# Reshaping a minibinder for a Burkholderia DUF4367 protein

The target was a DUF4367 domain-containing protein from Burkholderia, possibly a single domain of it. Its binding site consisted of beta strands and nearby loops, mixing aromatic and aliphatic side chains with acidic ones.

Target sequence: MSDFEFDISVDHAFDRSGGKAVLIKFSAPVVELNVYVSIVDVGKIIHFGRRGSDYALVGESANSSVHWKREDGDVYVLVGEDQEVWDFSIVINDDLLDQVISEIENLP

Starting minibinder, 77 residues: SNKIRIQYRKKVGDKIITLTLESDGAIFASVKEGDDIIRIKVILEKDGVRYEVDKDGELTEEDKEVIKELLRKAFGQ

Modelled complex:
């Protein structure tokens, strides 16, 4: 068995309605998760990342809502109807989330 | 060294079946029905899939088919 290589990126994008957004991309060899966050909602993910909350409903991936939660020292990025009814997730730690937040804040 | 896990989940009636890919290459599944949970180590072999079920749980053939479906989603097969 081999380890996953994992990468993240944050870029400028447009959401489905053509509004300004950021694209948070989580990449591994077998999977790519693309999370579009409207520019007016970026403060919500920053607030979550700085531990202002343990849950946030922010962003969309492939027409599904994205839920962010902390549980048992892990950060869950969940794609689905809610925190308990979801089809796909990536589980990361706060160090990687801090990287995502820093990249959002440093976008030109 | 950021460790990650990737999870695929499917709800089948009252069961929730989750496949988890660990960053070290390990593959696990769980079958949850109410408060009951069966945990499985999933081992990919040349000719199929082997299941190591933890404790007193038993996998049904339907559970195995869902796990295989999730494996196909995860590995593009």
């Amino acid at each position: 068995m081999s380890d996953f290589e994992f990468d993240i990126s944050v870029d400028h994008a447009f959401d489905r309605s053509g509004g300004k957004a950021v694209l948070i991309k989580f990449s591994a060899p077998v999977v790519e998760l693309n999370v579009y966050v409207s520019i007016v909602d970026v403060g919500k993910i920053i607030h979550f990342g700085r531990r202002g909350s343990d849950y946030a409903l922010v962003g969309e991936s492939a027409n599904s809502s994205v839920h962010w939660k902390r549980e048992d020292g892990d950060v869950y990025v969940l794609v689905g109807e809610d925190q308990e009814v979801w089809d796909f997730s990536i589980v990361i730690n706060d160090d990687l989330l801090d990287q995502v937040i820093s990249e959002i804040e440093n976008l030109p | 060294s950021n460790k990650i896990r990737i999870q695929y989940r499917k709800k089948v009636g009252d069961k929730i079946i989750t496949l988890t890919l660990e960053s070290d290459g390990a593959i696990f599944a769980s079958v949850k029905e109410g408060d009951d949970i069966i945990r499985i180590k999933v081992i990919l072999e040349k000719d199929g899939v082997r299941y190591e079920v933890d404790k007193d749980g038993e996998l049904t053939e339907e559970d195995k088919e869902v796990i295989k479906e999730l494996l196909r989603k995860a590995f593009g097969q």

All structures and binding effects described here were computed, and none was measured. Each candidate was built from, and compared with, the baseline: the best design up to that point.

## Lys3Gln

Replacing binder Lys3 with glutamine left predicted affinity about level. Both loop residues only grazed target Val91, Ile92 and Asn93, so there was probably little interaction to lose. The starting design remained the baseline.

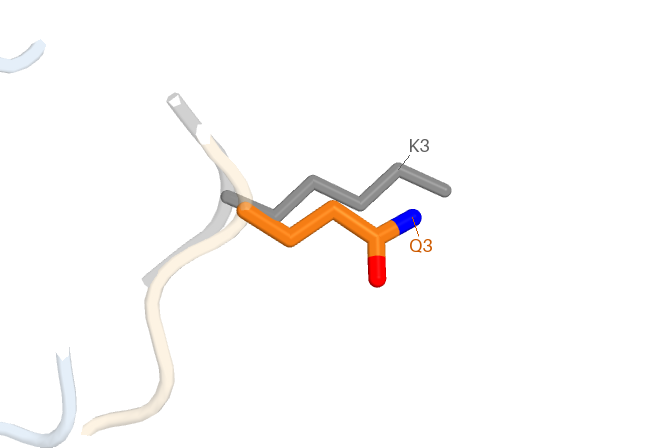
Lys3Gln, with the old side chain gray and the new one orange; target residues, blue in close-ups, are too distant to appear here. Throughout, dashed lines are the polar contacts of just the one model drawn; the text goes by what most predictions agree on, which may be fewer bonds.

## Asn2Phe and Ile6His

Together, Asn2Phe and Ile6His brought a large predicted loss and were dropped. Binder Asn2 lay in a peripheral loop, whereas Ile6, on the first strand, nestled against target Phe4, Val31 and Phe88. Polar histidine may have suited that greasy patch poorly, but the candidate could not be placed reliably, and neither replacement was tested alone.

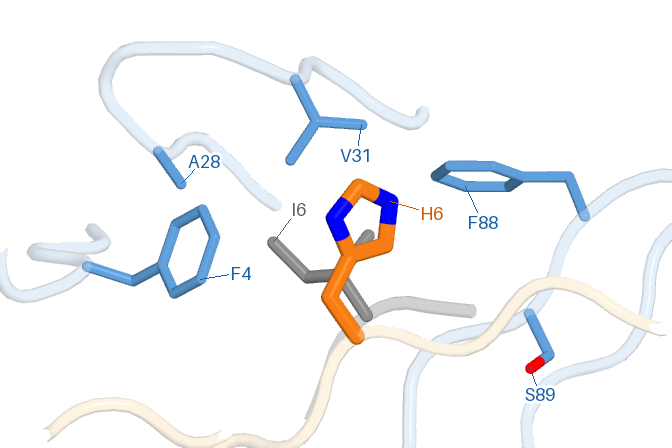
Ile6His with target Phe4, Ala28, Val31, Phe88 and Ser89.

## Ile16Phe

With Ile16Phe, the binder was predicted to bind far more tightly. Isoleucine at this second-strand position had made no lasting contact, while phenylalanine rested against target Glu84 and Val85. The larger ring apparently bridged a gap to that loop. This candidate became the baseline.

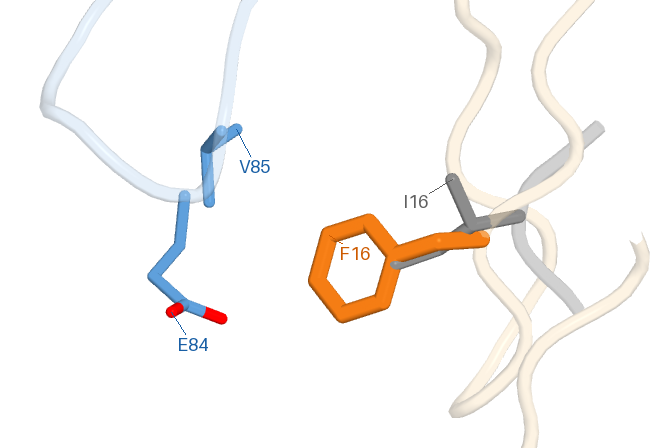
Ile16Phe beside target Glu84 and Val85.

## Arg5Asn and Ser23Asp

The pairing of Arg5Asn and Ser23Asp was predicted to destabilize the complex and was not kept. On the binder's first strand, Asn5 preserved the packing and backbone hydrogen bond with target Val91 but lost arginine's salt bridge to target Asp74.

Binder loop residue 23 traded a backbone hydrogen bond with target Asp3 for contact with target Phe4, which binder Leu21 also reached. The lost bridge or the added negative charge near an acidic surface could have been responsible.

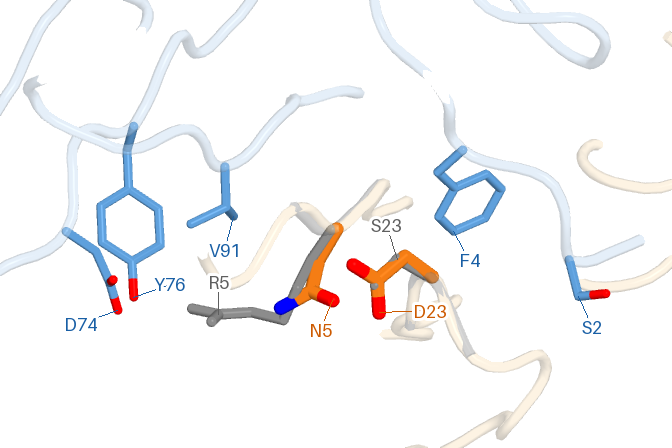
Arg5Asn and Ser23Asp with target Ser2, Phe4, Asp74, Tyr76 and Val91.

## Arg9Gln

Arg9Gln made predicted affinity fall, so arginine stayed. Glutamine at this first-strand position still lay against target Trp86 and paired its backbone with target Asp87. Missing was the hydrogen bond to the backbone of target Glu84, which the shorter, neutral side chain probably could not reach.

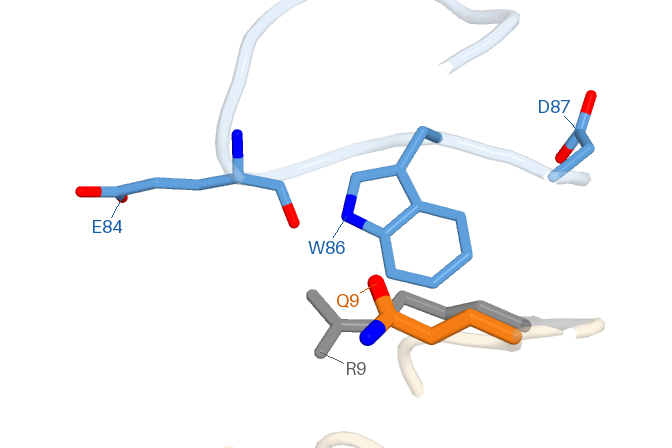
Arg9Gln near target Glu84, Trp86 and Asp87.

## Arg9Glu

The Arg9Glu candidate was far inferior by the score and was discarded. Its position on the target was too uncertain to assign contacts. Charge repulsion was a plausible cause, since arginine had sat beside the target's acidic Glu84 and Asp87.

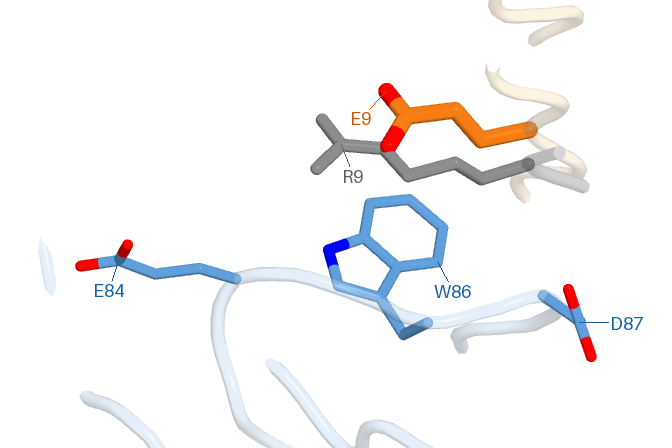
Arg9Glu near target Glu84, Trp86 and Asp87.

## Arg5His and Lys11Met

Carrying Arg5His and Lys11Met on its first strand, the binder was predicted to bind more weakly. His5 kept its contacts with target Val91 but lacked the salt bridge to target Asp74, and binder Gln7 drew away from Val91. Met11 made fuller contact with target Val85 than lysine had, apparently without compensating. The baseline held.

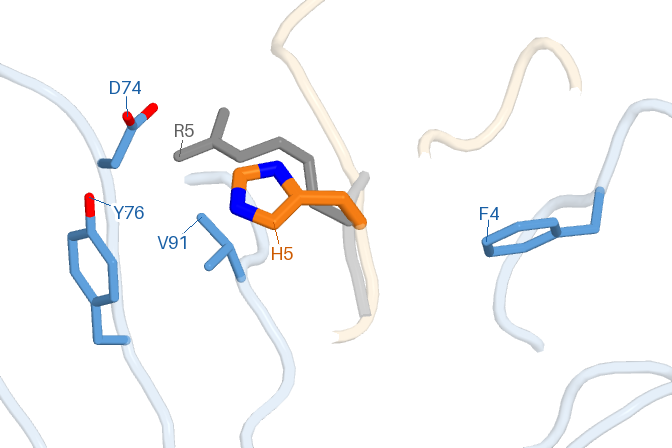
Arg5His with target Phe4, Asp74, Tyr76 and Val91.

## Arg9Lys and Leu21Val

Combining Arg9Lys with Leu21Val sent predicted affinity sharply down, and neither was retained. The contacts did not explain this: binder Lys9 preserved arginine's interactions and added packing against target Asp87, while second-strand Val21 brushed target Phe4, where leucine had no persistent contact. Losing arginine's flat guanidinium group or leucine's bulk might have mattered.

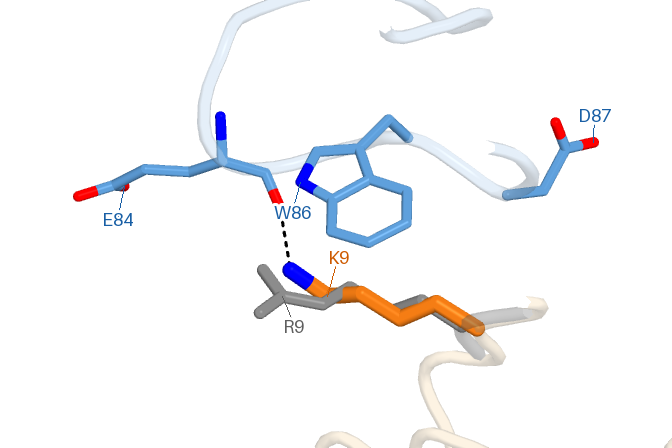
Arg9Lys near target Glu84, Trp86 and Asp87.

## Thr18Ile

Thr18Ile, on the binder's second strand, was predicted to destabilize the complex greatly. Only a glancing contact with target Trp86 disappeared, while binder Arg9 gained a hydrogen bond to that residue's backbone and binder Phe75 met target Val30. These shifts offered no clear explanation. Threonine stayed.

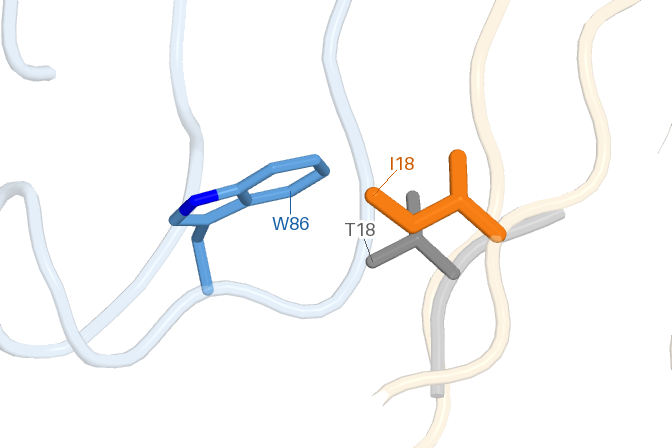
Thr18Ile beside target Trp86.

## Asn2Ile

By the score, Asn2Ile was roughly neutral. Asparagine in this binder loop had skimmed target Asn93, and isoleucine instead leaned on target Leu96. A hydrophobic contact at the rim seemed to be worth little, and the baseline was unchanged.

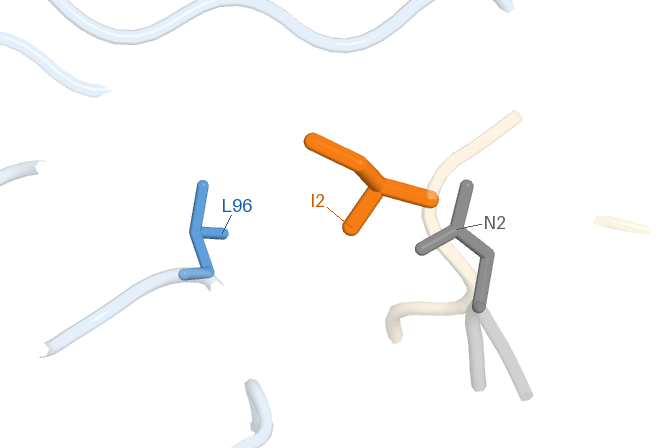
Asn2Ile with target Leu96, the old binder superimposed on the new pose.

## Ile4Leu

The replacement Ile4Leu yielded a predicted gain. This binder loop residue kept its contact with target Phe6 and now reached target Ile92, perhaps because leucine branches farther from the backbone. Elsewhere, binder Asn2 gained packing and a hydrogen bond with target Asp74, and binder Lys11 settled against target Val85. Leu4 joined Phe16 in the baseline.

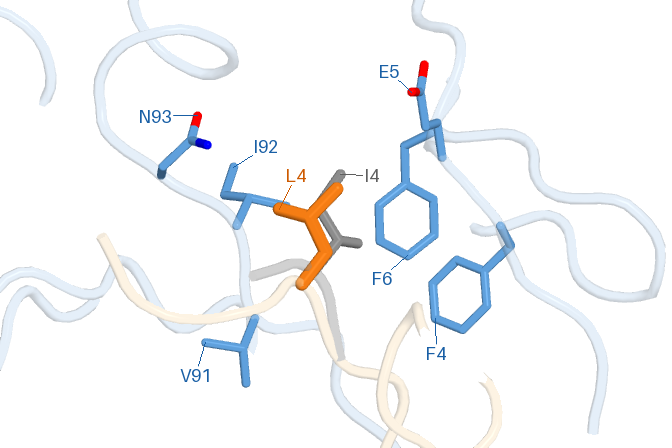
Ile4Leu among target Phe4, Glu5, Phe6, Val91, Ile92 and Asn93.

## Leu4Pro and Gln7Lys

When Leu4Pro and Gln7Lys were introduced together, predicted affinity rose, and both entered the baseline. Binder Pro4 sat against target Phe4 and Phe6, giving up Ile92. On the first strand, Lys7 still contacted target Trp86 and Val91 and paired its backbone with target Ser89, though glutamine's additional hydrogen bond to Ser89 vanished. Binder Arg5 also lost a hydrogen bond to target Tyr76, and binder Phe75 left target Met1.

Proline may have stiffened the loop against the aromatic rings, and lysine may have complemented the target's negative charge, but their contributions could not be separated.

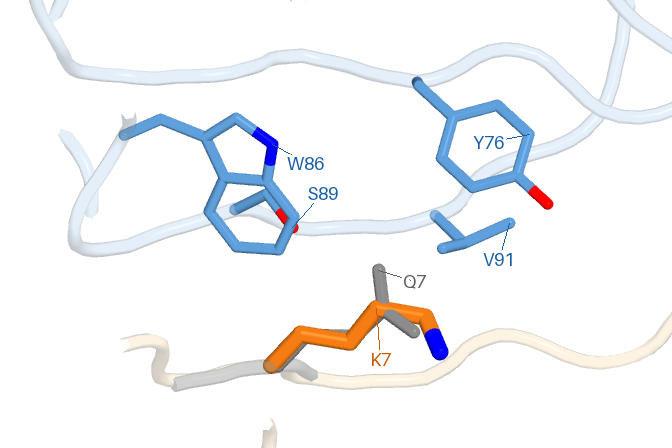
Gln7Lys with target Tyr76, Trp86, Ser89 and Val91.

## Asn2Ser

Asn2Ser made no appreciable difference to predicted binding. Faint contacts with target Gly73, Asp74 and Asn93 gave way to a backbone hydrogen bond with Asn93. As with isoleucine, a new interaction from this binder loop position appeared to add little, so Asn2 remained.

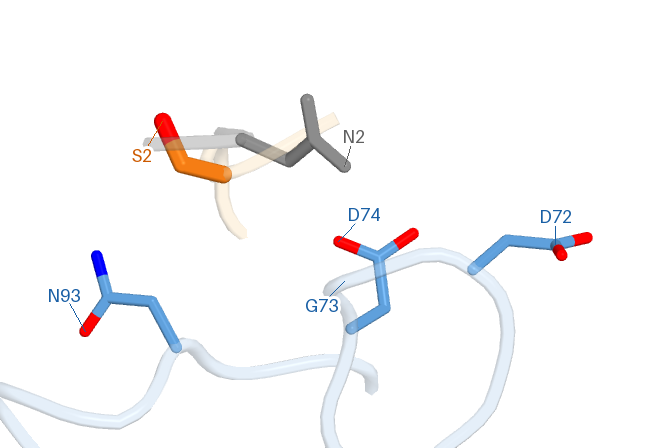
Asn2Ser with target Asp72, Gly73, Asp74 and Asn93.

## Pro4Leu and Ser23Gly

The candidate with Pro4Leu and Ser23Gly was predicted to bind much more weakly and was set aside. Binder Leu4 touched target Glu5, Phe6 and Ile92 but not Phe4. Binder Gly23 lost serine's contacts with target Asp3 and Phe4, including the backbone hydrogen bond to the latter. Both loop positions thus released target Phe4, and added flexibility may have compounded the loss.

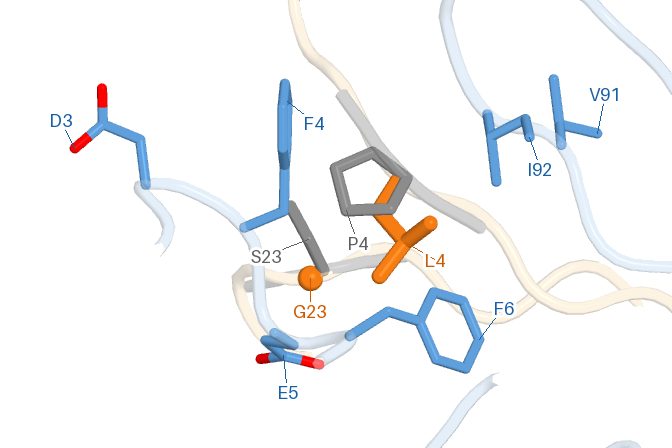
Pro4Leu and Ser23Gly with target Asp3, Phe4, Glu5, Phe6, Val91 and Ile92.

## Glu22Lys

Reversing a second-strand charge with Glu22Lys left predicted affinity essentially where it was. Either side chain made only marginal contact with target Phe4, suggesting that charge mattered little at this spot. The replacement was not carried forward.

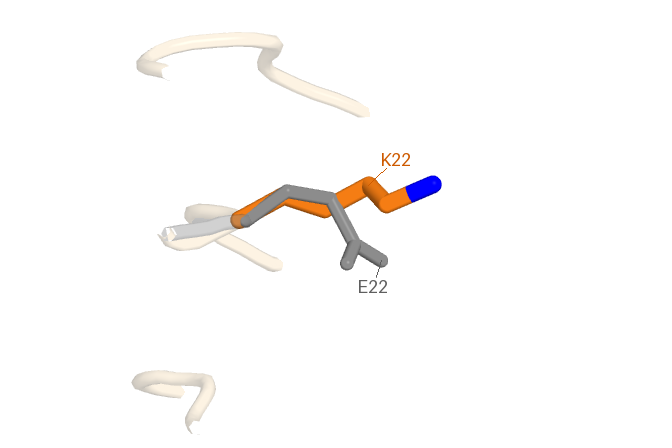
Glu22Lys, with no target residue near enough to draw.

## Lys7Met and Ser23Lys

Lys7Met plus Ser23Lys proved inferior by the score, leaving the baseline intact. Binder Met7 retained contact with target Trp86 and the backbone bond to Ser89, but no longer lay against Val91. Binder Lys23 merely skirted target Ser2, Phe4 and Glu5, without serine's close fit or backbone hydrogen bond. Either change could have accounted for the result.

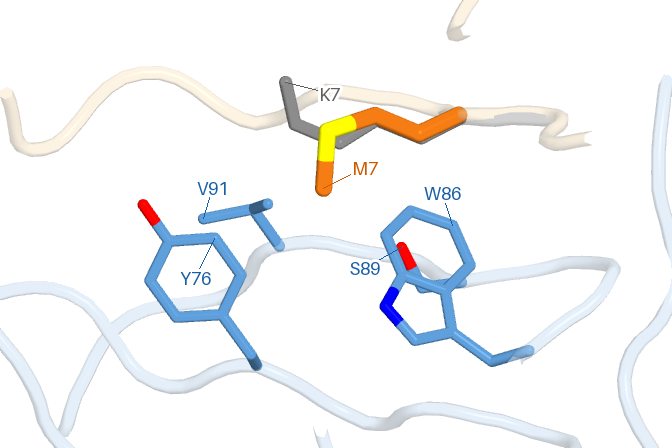
Lys7Met with target Tyr76, Trp86, Ser89 and Val91.

## Lys3Phe and Tyr8Phe

Making Lys3Phe alongside Tyr8Phe produced a predicted loss, and neither was adopted. In this baseline, binder Lys3 formed a salt bridge with target Asp3, which Phe3 exchanged for packing against target Asp74, Val91, Ile92 and Asn93. First-strand Phe8 touched target Phe88 as tyrosine had, but binder Ile6 lost target Phe4 and Phe6. The new packing seemingly failed to repay what was lost.

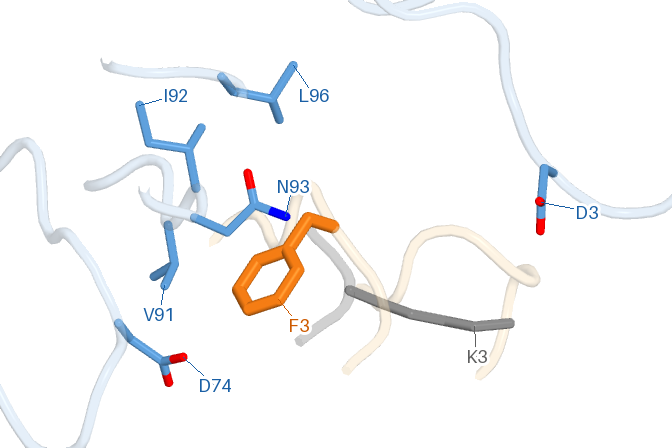
Lys3Phe with target Asp3, Asp74, Val91, Ile92, Asn93 and Leu96.

## The final design: Ile4Pro, Gln7Lys and Ile16Phe

The best design carried Ile16Phe, Gln7Lys and Ile4Pro, the last reached by way of leucine. It was predicted to bind far more tightly than the starting minibinder, with a confidently modelled interface.

Final sequence: SNKPRIKYRKKVGDKFITLTLESDGAIFASVKEGDDIIRIKVILEKDGVRYEVDKDGELTEEDKEVIKELLRKAFGQ

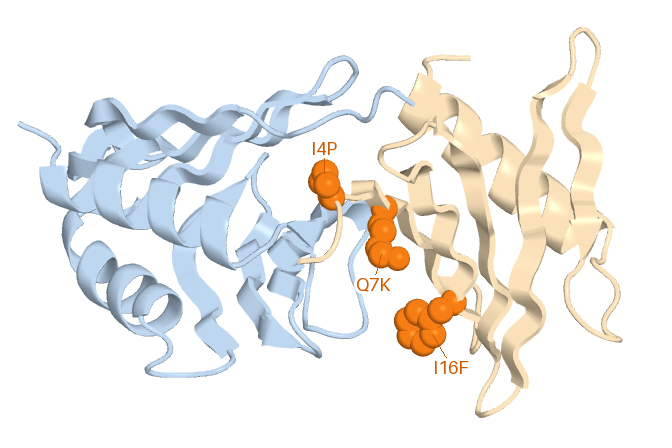
The final complex, with the target pale blue, the binder pale orange and side chains that differ from the start as orange spheres.

## What this target wanted from a binder

The predictions favored a strand whose backbone paired through binder positions 5, 7 and 9 with target Val91, Ser89 and Asp87. Along it, they favored arginine at 5 to meet target Asp74 and arginine at 9 to reach the backbone of target Glu84. Hydrophobic Ile6 and aromatic Tyr8 covered the patch around target Phe88.

Around that strand, the clearest predicted gain came from an aromatic ring at binder position 16, facing target Glu84 and Val85. Proline at 4 and lysine at 7 were favored as a pair, while small Ser23 lay close to target Phe4. Single replacements at binder positions 2, 3 and 22 changed little.

The predictions argued against glutamine or, especially, glutamate at binder position 9, and against isoleucine at 18. With less certainty, because those replacements came in pairs, they also disfavored giving up the Arg5 salt bridge, putting a polar side chain at 6 or replacing Ser23.